Q: What is the starting design, and how does it sit on its target?

A: It is a 119-residue nanobody against the ribonuclease VapC. All structures and outcomes here are computed, not measured, and real binding may differ.

Q: Here is the target sequence: MFIDACVIVSIITGEETAPAYDSAMAVSDAAFTSPLAAFEAIIVLSRPDHLACSFKEAEALVVDWLAERHIELREPSLPFEVLSHAVAVAQRHGVGKRRLSSFDCFHYAHARAAGEPMLTLDRLLRETDMETLPA

And here is the starting nanobody: EVQLVESGGGVVQPGGSLRLSCAASGFLSDFLVVYWYRQAAGIERELIASIFRGGYIRYVDSVKGRFTISRDNSENTMYLQMNSLRAEDTGLYYCAAGRKENGELVKYWGQGTLVTVSS

With each chain numbered sequentially, not by an antibody scheme, which residues meet?

A: In the binder's CDR2, Phe52 rests against target Ile12, Leu51 and Leu61, and Arg53 hydrogen-bonds to the backbone of target Thr13. Tyr56 lies along target Leu61, Trp65 and Glu68, bonding to the Trp65 backbone. Arg58 touches target Ala60 and Leu61 and forms a salt bridge with Asp64. In CDR3, Leu105 shares a backbone hydrogen bond with target Pro48 and leans on Leu51 and Ala52. This design is the parent sequence until a mutant outranks it.

Q: Suppose the binder takes Y56N and R58W. Is that an upgrade?

A: No, a large predicted downgrade. The mutant has no reliable placement on the target. Losing the tyrosine ring, the salt bridge to target Asp64, or both could be responsible.

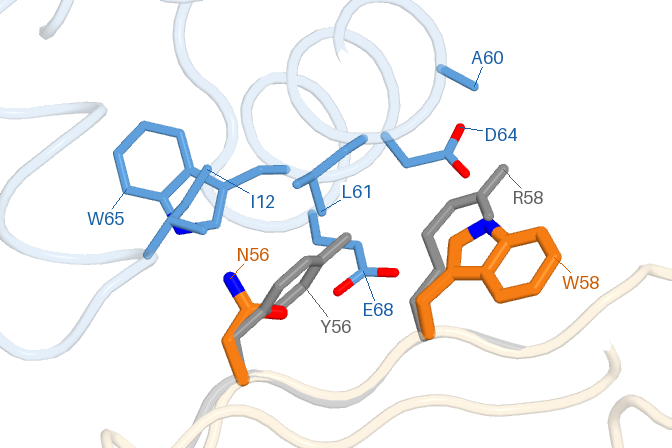
Y56N and R58W are overlaid on the parent pose near target Leu61, Asp64 and Trp65, with old side chains gray, new ones orange and target residues blue. Throughout, dashed lines are the polar contacts of just the one model drawn; a bond that most other predictions lack is treated as absent in the text.

Q: How would you classify K100R with E104L: affinity-enhancing, affinity-reducing or neutral?

A: Affinity-enhancing, by prediction. Both old CDR3 residues only graze the target, whereas Arg100 hydrogen-bonds to the backbone of target Asp49 and Leu104 sits against Pro48. Leucine plausibly suits the nonpolar proline ring better than glutamate does, though neither mutation can be credited alone. Elsewhere, binder Gly54 gains a backbone bond to target Ile12, and Arg58 leaves target Ala60. Both mutations enter the parent sequence.

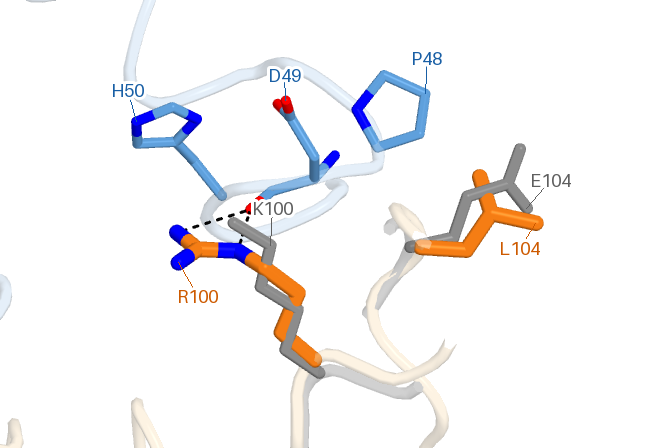
E104L and K100R are shown with target Pro48, Asp49 and His50.

Q: Can R53L out-bind the parent sequence?

A: No, it is predicted to fall far short. Binder Arg53 now touches target Thr13 and Gly14 and hydrogen-bonds to their backbone. A leucine side chain cannot make such bonds, which may be why no dependable pose emerges.

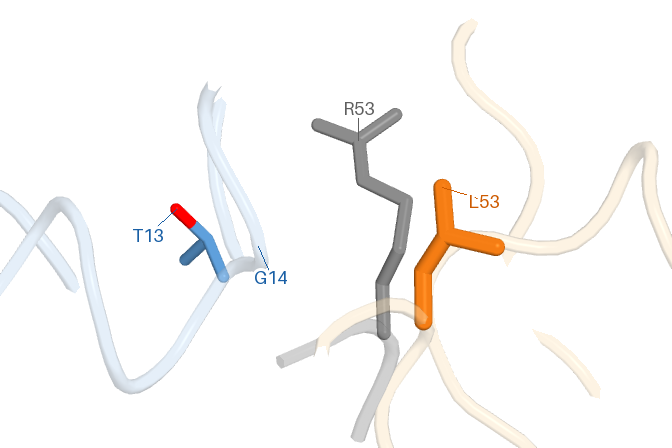
R53L is shown beside target Thr13 and Gly14.

Q: Would R53L with G103H tighten or loosen the grip?

A: Loosen it greatly, in the model, again without a trustworthy pose. Binder Gly103 only brushes target Pro48 and Asp49. Since R53L fares so poorly alone, all this shows about histidine is that it offers no rescue.

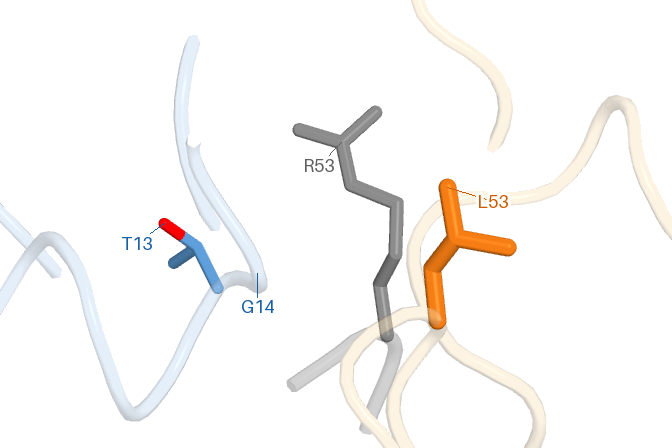
R53L from this pair appears with target Thr13 and Gly14.

Q: Claim: G54L makes a better binder than the parent sequence. Agree or disagree?

A: Disagree; it is expected to bind far worse. Binder Gly54 shares a backbone hydrogen bond with target Ile12, and the mutant cannot be placed with confidence. In this parent, a side chain may disturb that close approach.

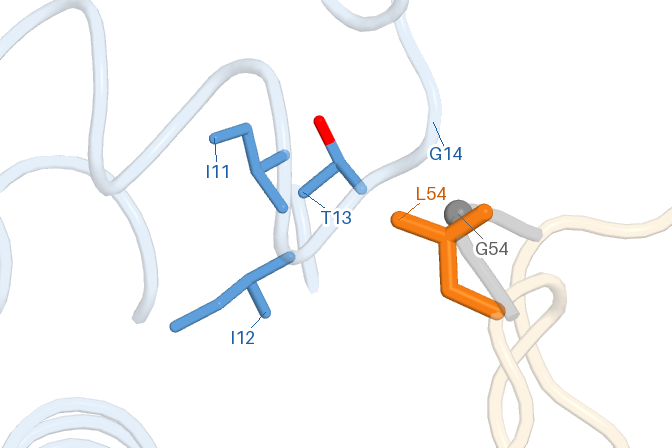
G54L is shown with target Ile11 through Gly14.

Q: Could Y56W boost affinity?

A: Yes, it is predicted to. Binder Trp56 keeps target Leu61 and Trp65, adds Ile12 and Asp64, and trades packing against Glu68 for a hydrogen bond. The larger ring, with its NH donor, seems to suit a hydrophobic patch with an acidic rim. Meanwhile, binder Arg53 stops packing against target Thr13 and Gly14, and Gly54 loses its bond to target Ile12. Y56W is carried forward.

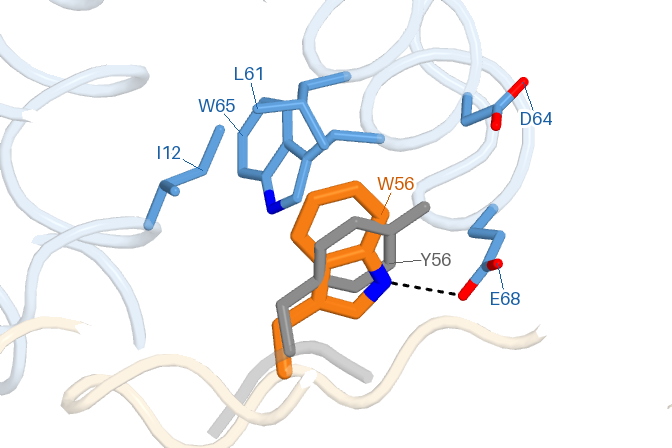
Y56W is shown among target Ile12, Leu61, Asp64, Trp65 and Glu68.

Q: Suppose R58F goes in. Is that an upgrade?

A: No, a predicted downgrade. Phe58 covers target Ala60, Leu61 and Asp64 but gives up arginine's salt bridge, a possible cost. Binder Arg53 also loses its bond to target Thr13, and Trp56 its contact with Asp64. New links from binder Lys64 to target Asp64 and binder Tyr37 to target Glu57 apparently do not compensate.

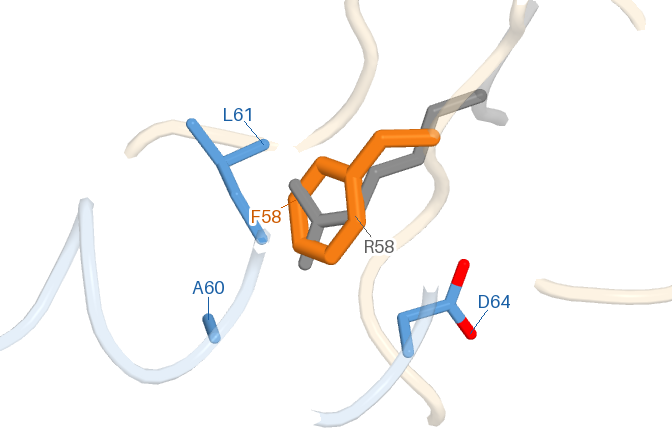
R58F is shown against target Ala60, Leu61 and Asp64.

Q: Is R58F with R100K affinity-enhancing, affinity-reducing or neutral?

A: Neutral, as computed, so the parent sequence stays. Phe58 sits as before, and Lys100 retains arginine's bond to the target Asp49 backbone. Binder Leu32 and Leu47 gain contacts with target Thr13 and Glu57, respectively. Lysine seems to offset the cost of R58F, though its own contacts do not explain how.

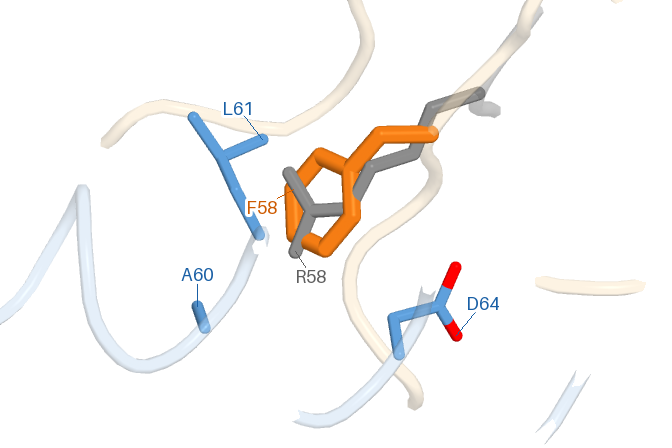
R58F from this pair appears with target Ala60, Leu61 and Asp64.

Q: Can G54T with L104Q out-bind the parent sequence?

A: No, it falls short in the prediction. Thr54, like glycine, hardly reaches the target, while Gln104 loses leucine's packing against target Pro48. That loss may matter, but the mutations are not separated, and binder Arg53 also loses its bond to target Thr13.

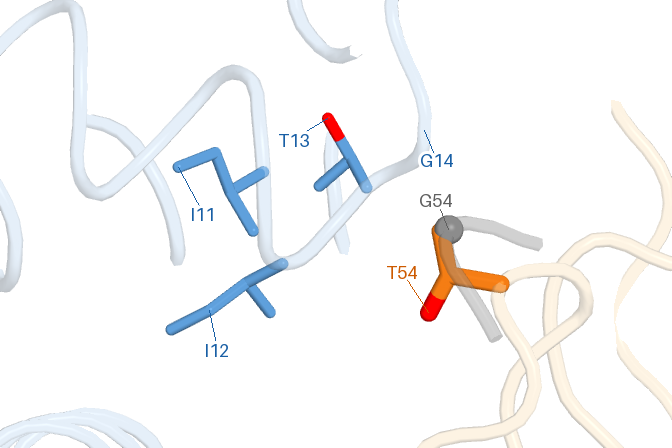
G54T is shown near target Ile11 through Gly14.

Q: Would G54N with L104E tighten or loosen the grip?

A: The model has it loosening sharply, with no reliable pose. Glutamate replaces the leucine that covers target Pro48 and returns a negative charge near Asp49. Yet the starting design docks with Glu104, so Asn54 may share the blame.

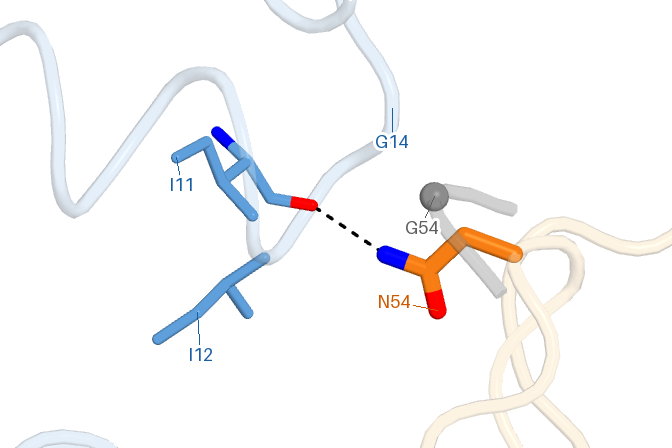
G54N is shown near target Ile11, Ile12 and Gly14.

Q: Claim: L32R improves on the parent sequence. Agree or disagree?

A: Disagree; predicted binding is worse. In CDR1, Leu32 rests on target His50. Arg32 instead bonds to the target Asp49 backbone, while binder Arg100 loses its own bond there. The two arginines may compete for one site.

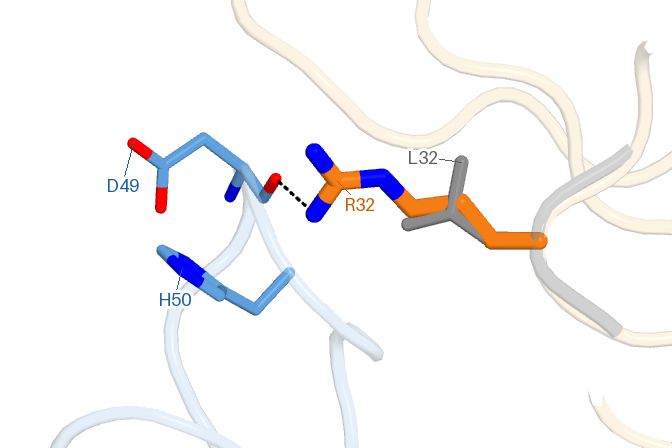
L32R is shown beside target Asp49 and His50.

Q: Could F52L boost binding?

A: No, it is expected to reduce binding greatly, and no convincing pose appears. Binder Phe52 spans target Ile12, Leu51 and Leu61. Leucine is also hydrophobic, but is probably too small to bridge them as the ring does.

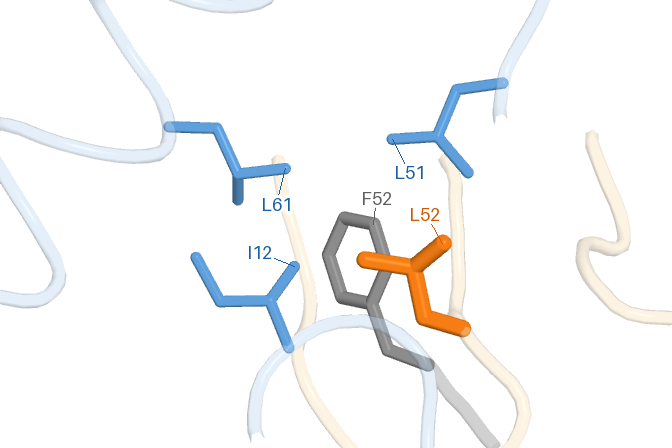
F52L is shown among target Ile12, Leu51 and Leu61.

Q: Would swapping in L32N and G54W be an upgrade?

A: No, a steep computed downgrade. Trp54 reaches target Ile12, Thr13 and Gly14, which glycine only skims, but Asn32 loses target His50 and finds no steady partner. Binder Arg53 also lets go of target Thr13, and Trp56 of Asp64. Either mutation could be at fault.

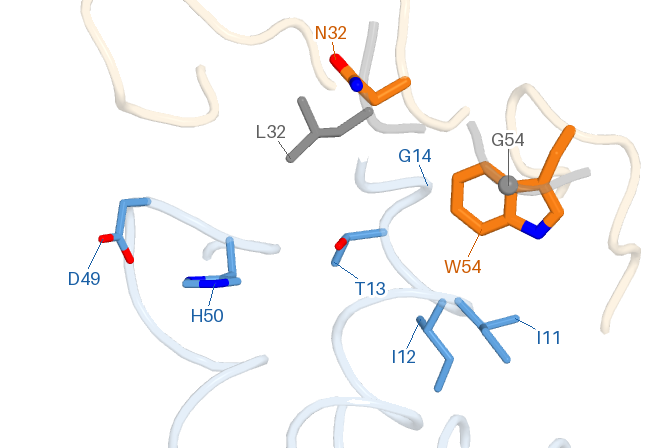
G54W and L32N are shown with target Ile11 through Gly14, Asp49 and His50.

Q: How would you classify the effect of L105I on affinity?

A: Strongly affinity-reducing, by prediction. Ile105 keeps the backbone bond to target Pro48 and the contact with Ala52, but lies against Pro48, Asp49 and His50 instead of Leu51. Branching closer to the backbone may keep it from that hydrophobic partner.

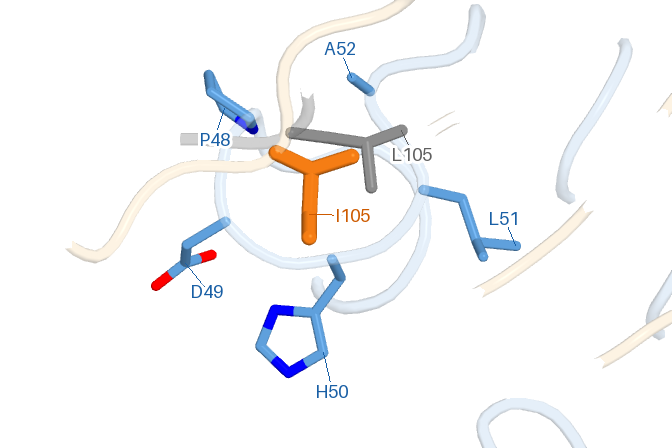
L105I is shown along target Pro48 through Ala52.

Q: Can G54L with R58W out-bind the parent sequence?

A: Yes, the model says it can, and both are kept. Leu54 settles against target Gly14. Trp58 covers target Ala60, Leu61 and Asp64, replacing the salt bridge with a hydrogen bond to Asp64 that phenylalanine could not offer. Binder Leu32 also gains target Thr13. The gain comes although Arg53 loses its bond to target Thr13, Trp56 leaves target Asp64, and binder Asp61 approaches that like charge.

Both mutations appear earlier in mutants that rank far worse, so context seems to matter. Trp56 is now present and the Gly54 backbone bond is already gone, which may make leucine acceptable. Neither mutation can take the credit alone.

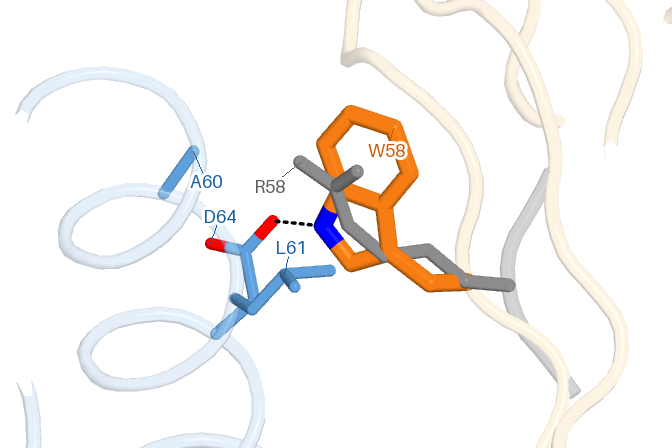
R58W is shown against target Ala60, Leu61 and Asp64.

Q: Would R100Y with L104Y tighten or loosen the grip?

A: Loosen it severely, as modelled, leaving no credible pose. In the parent sequence, Arg100 bonds to the target Asp49 backbone and Leu104 covers Pro48. Two bulky rings may fit this target loop poorly.

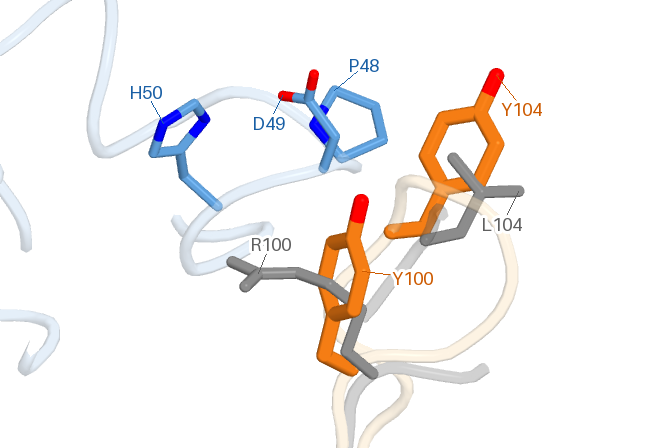
R100Y and L104Y are overlaid on the parent pose near target Pro48, Asp49 and His50.

Q: Claim: F52I with L104E beats the parent sequence. Agree or disagree?

A: Disagree; it is predicted to bind far worse, and its placement is uncertain. It removes both the ring spanning target Ile12, Leu51 and Leu61 and the leucine on Pro48. The F52L result suggests that losing the ring could be enough.

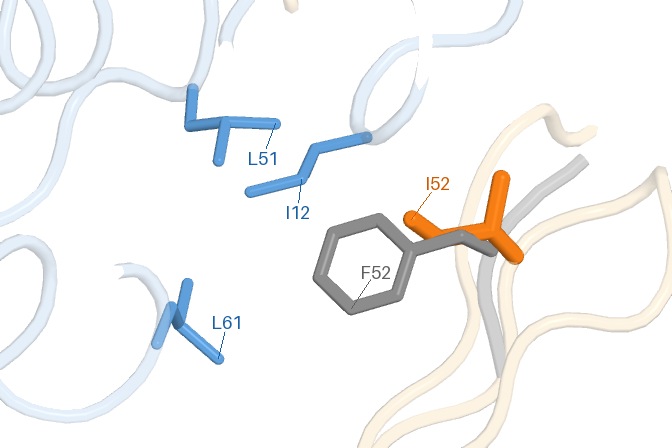
F52I is overlaid on the parent pose among target Ile12, Leu51 and Leu61.

Q: Could L105R with K107F boost binding?

A: No, predicted binding drops steeply, and the pose shifts. Arg105 abandons leucine's hold on target Pro48, Leu51 and Ala52 for a salt bridge with Glu15 and a hydrogen bond to His50. Binder position 107 scarcely meets the target either way. New contacts form elsewhere, but binder Phe52 loses target Leu51, suggesting that the hydrophobic centre is disrupted.

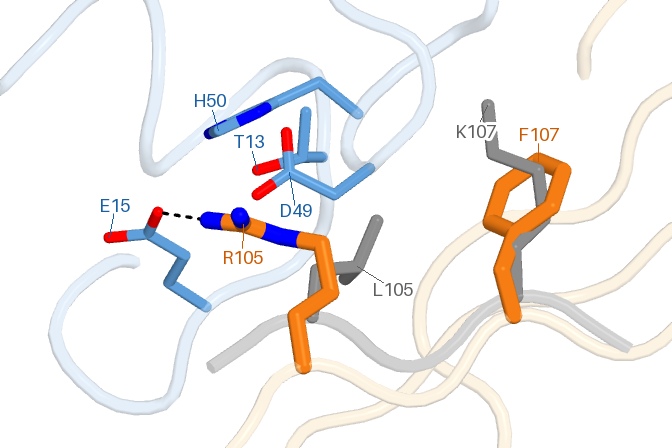
L105R and K107F are shown near target Thr13, Glu15, Asp49 and His50, with the parent overlaid on the new pose.

Q: Which design ranks best overall?

A: The one carrying G54L, Y56W, R58W, K100R and E104L. It is predicted to bind far better than the start, with moderate confidence in its interface.

Its sequence is: EVQLVESGGGVVQPGGSLRLSCAASGFLSDFLVVYWYRQAAGIERELIASIFRLGWIWYVDSVKGRFTISRDNSENTMYLQMNSLRAEDTGLYYCAAGRRENGLLVKYWGQGTLVTVSS

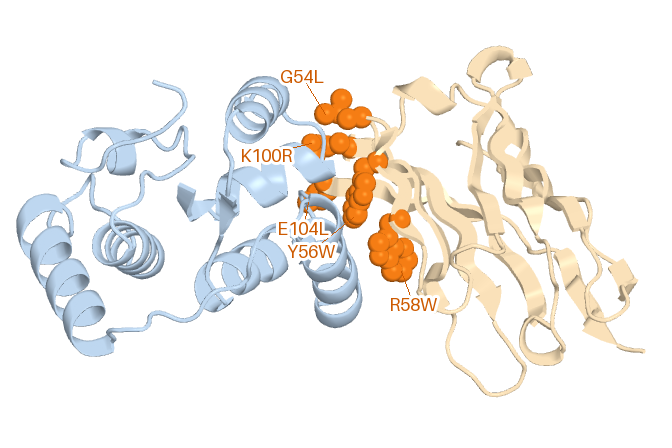
The whole final complex has the target in pale blue and the binder in pale orange, with side chains that differ from the start as orange spheres.

Q: What does this target want from a binder?

A: The predictions favor aromatic CDR2 residues over the target's helical patch: Phe52 across Ile12, Leu51 and Leu61, and tryptophans at binder positions 56 and 58 that cover nonpolar surface while hydrogen-bonding to target Glu68 and Asp64. Binder Leu54 is favored only in that company.

Along the target loop from Pro48 to Ala52, they favor leucines at binder positions 104 and 105, with arginine or lysine at 100 reaching the Asp49 backbone. Leucine is also preferred at binder position 32.

They disfavor shrinking binder Phe52, reshaping Leu105 or putting arginine at 32. Leucine at 53 fares poorly where tried, as do pairs that put a polar residue at 104 or a charge at 105. Added contacts alone do not assure better predicted binding, especially when they displace the hydrophobic ones.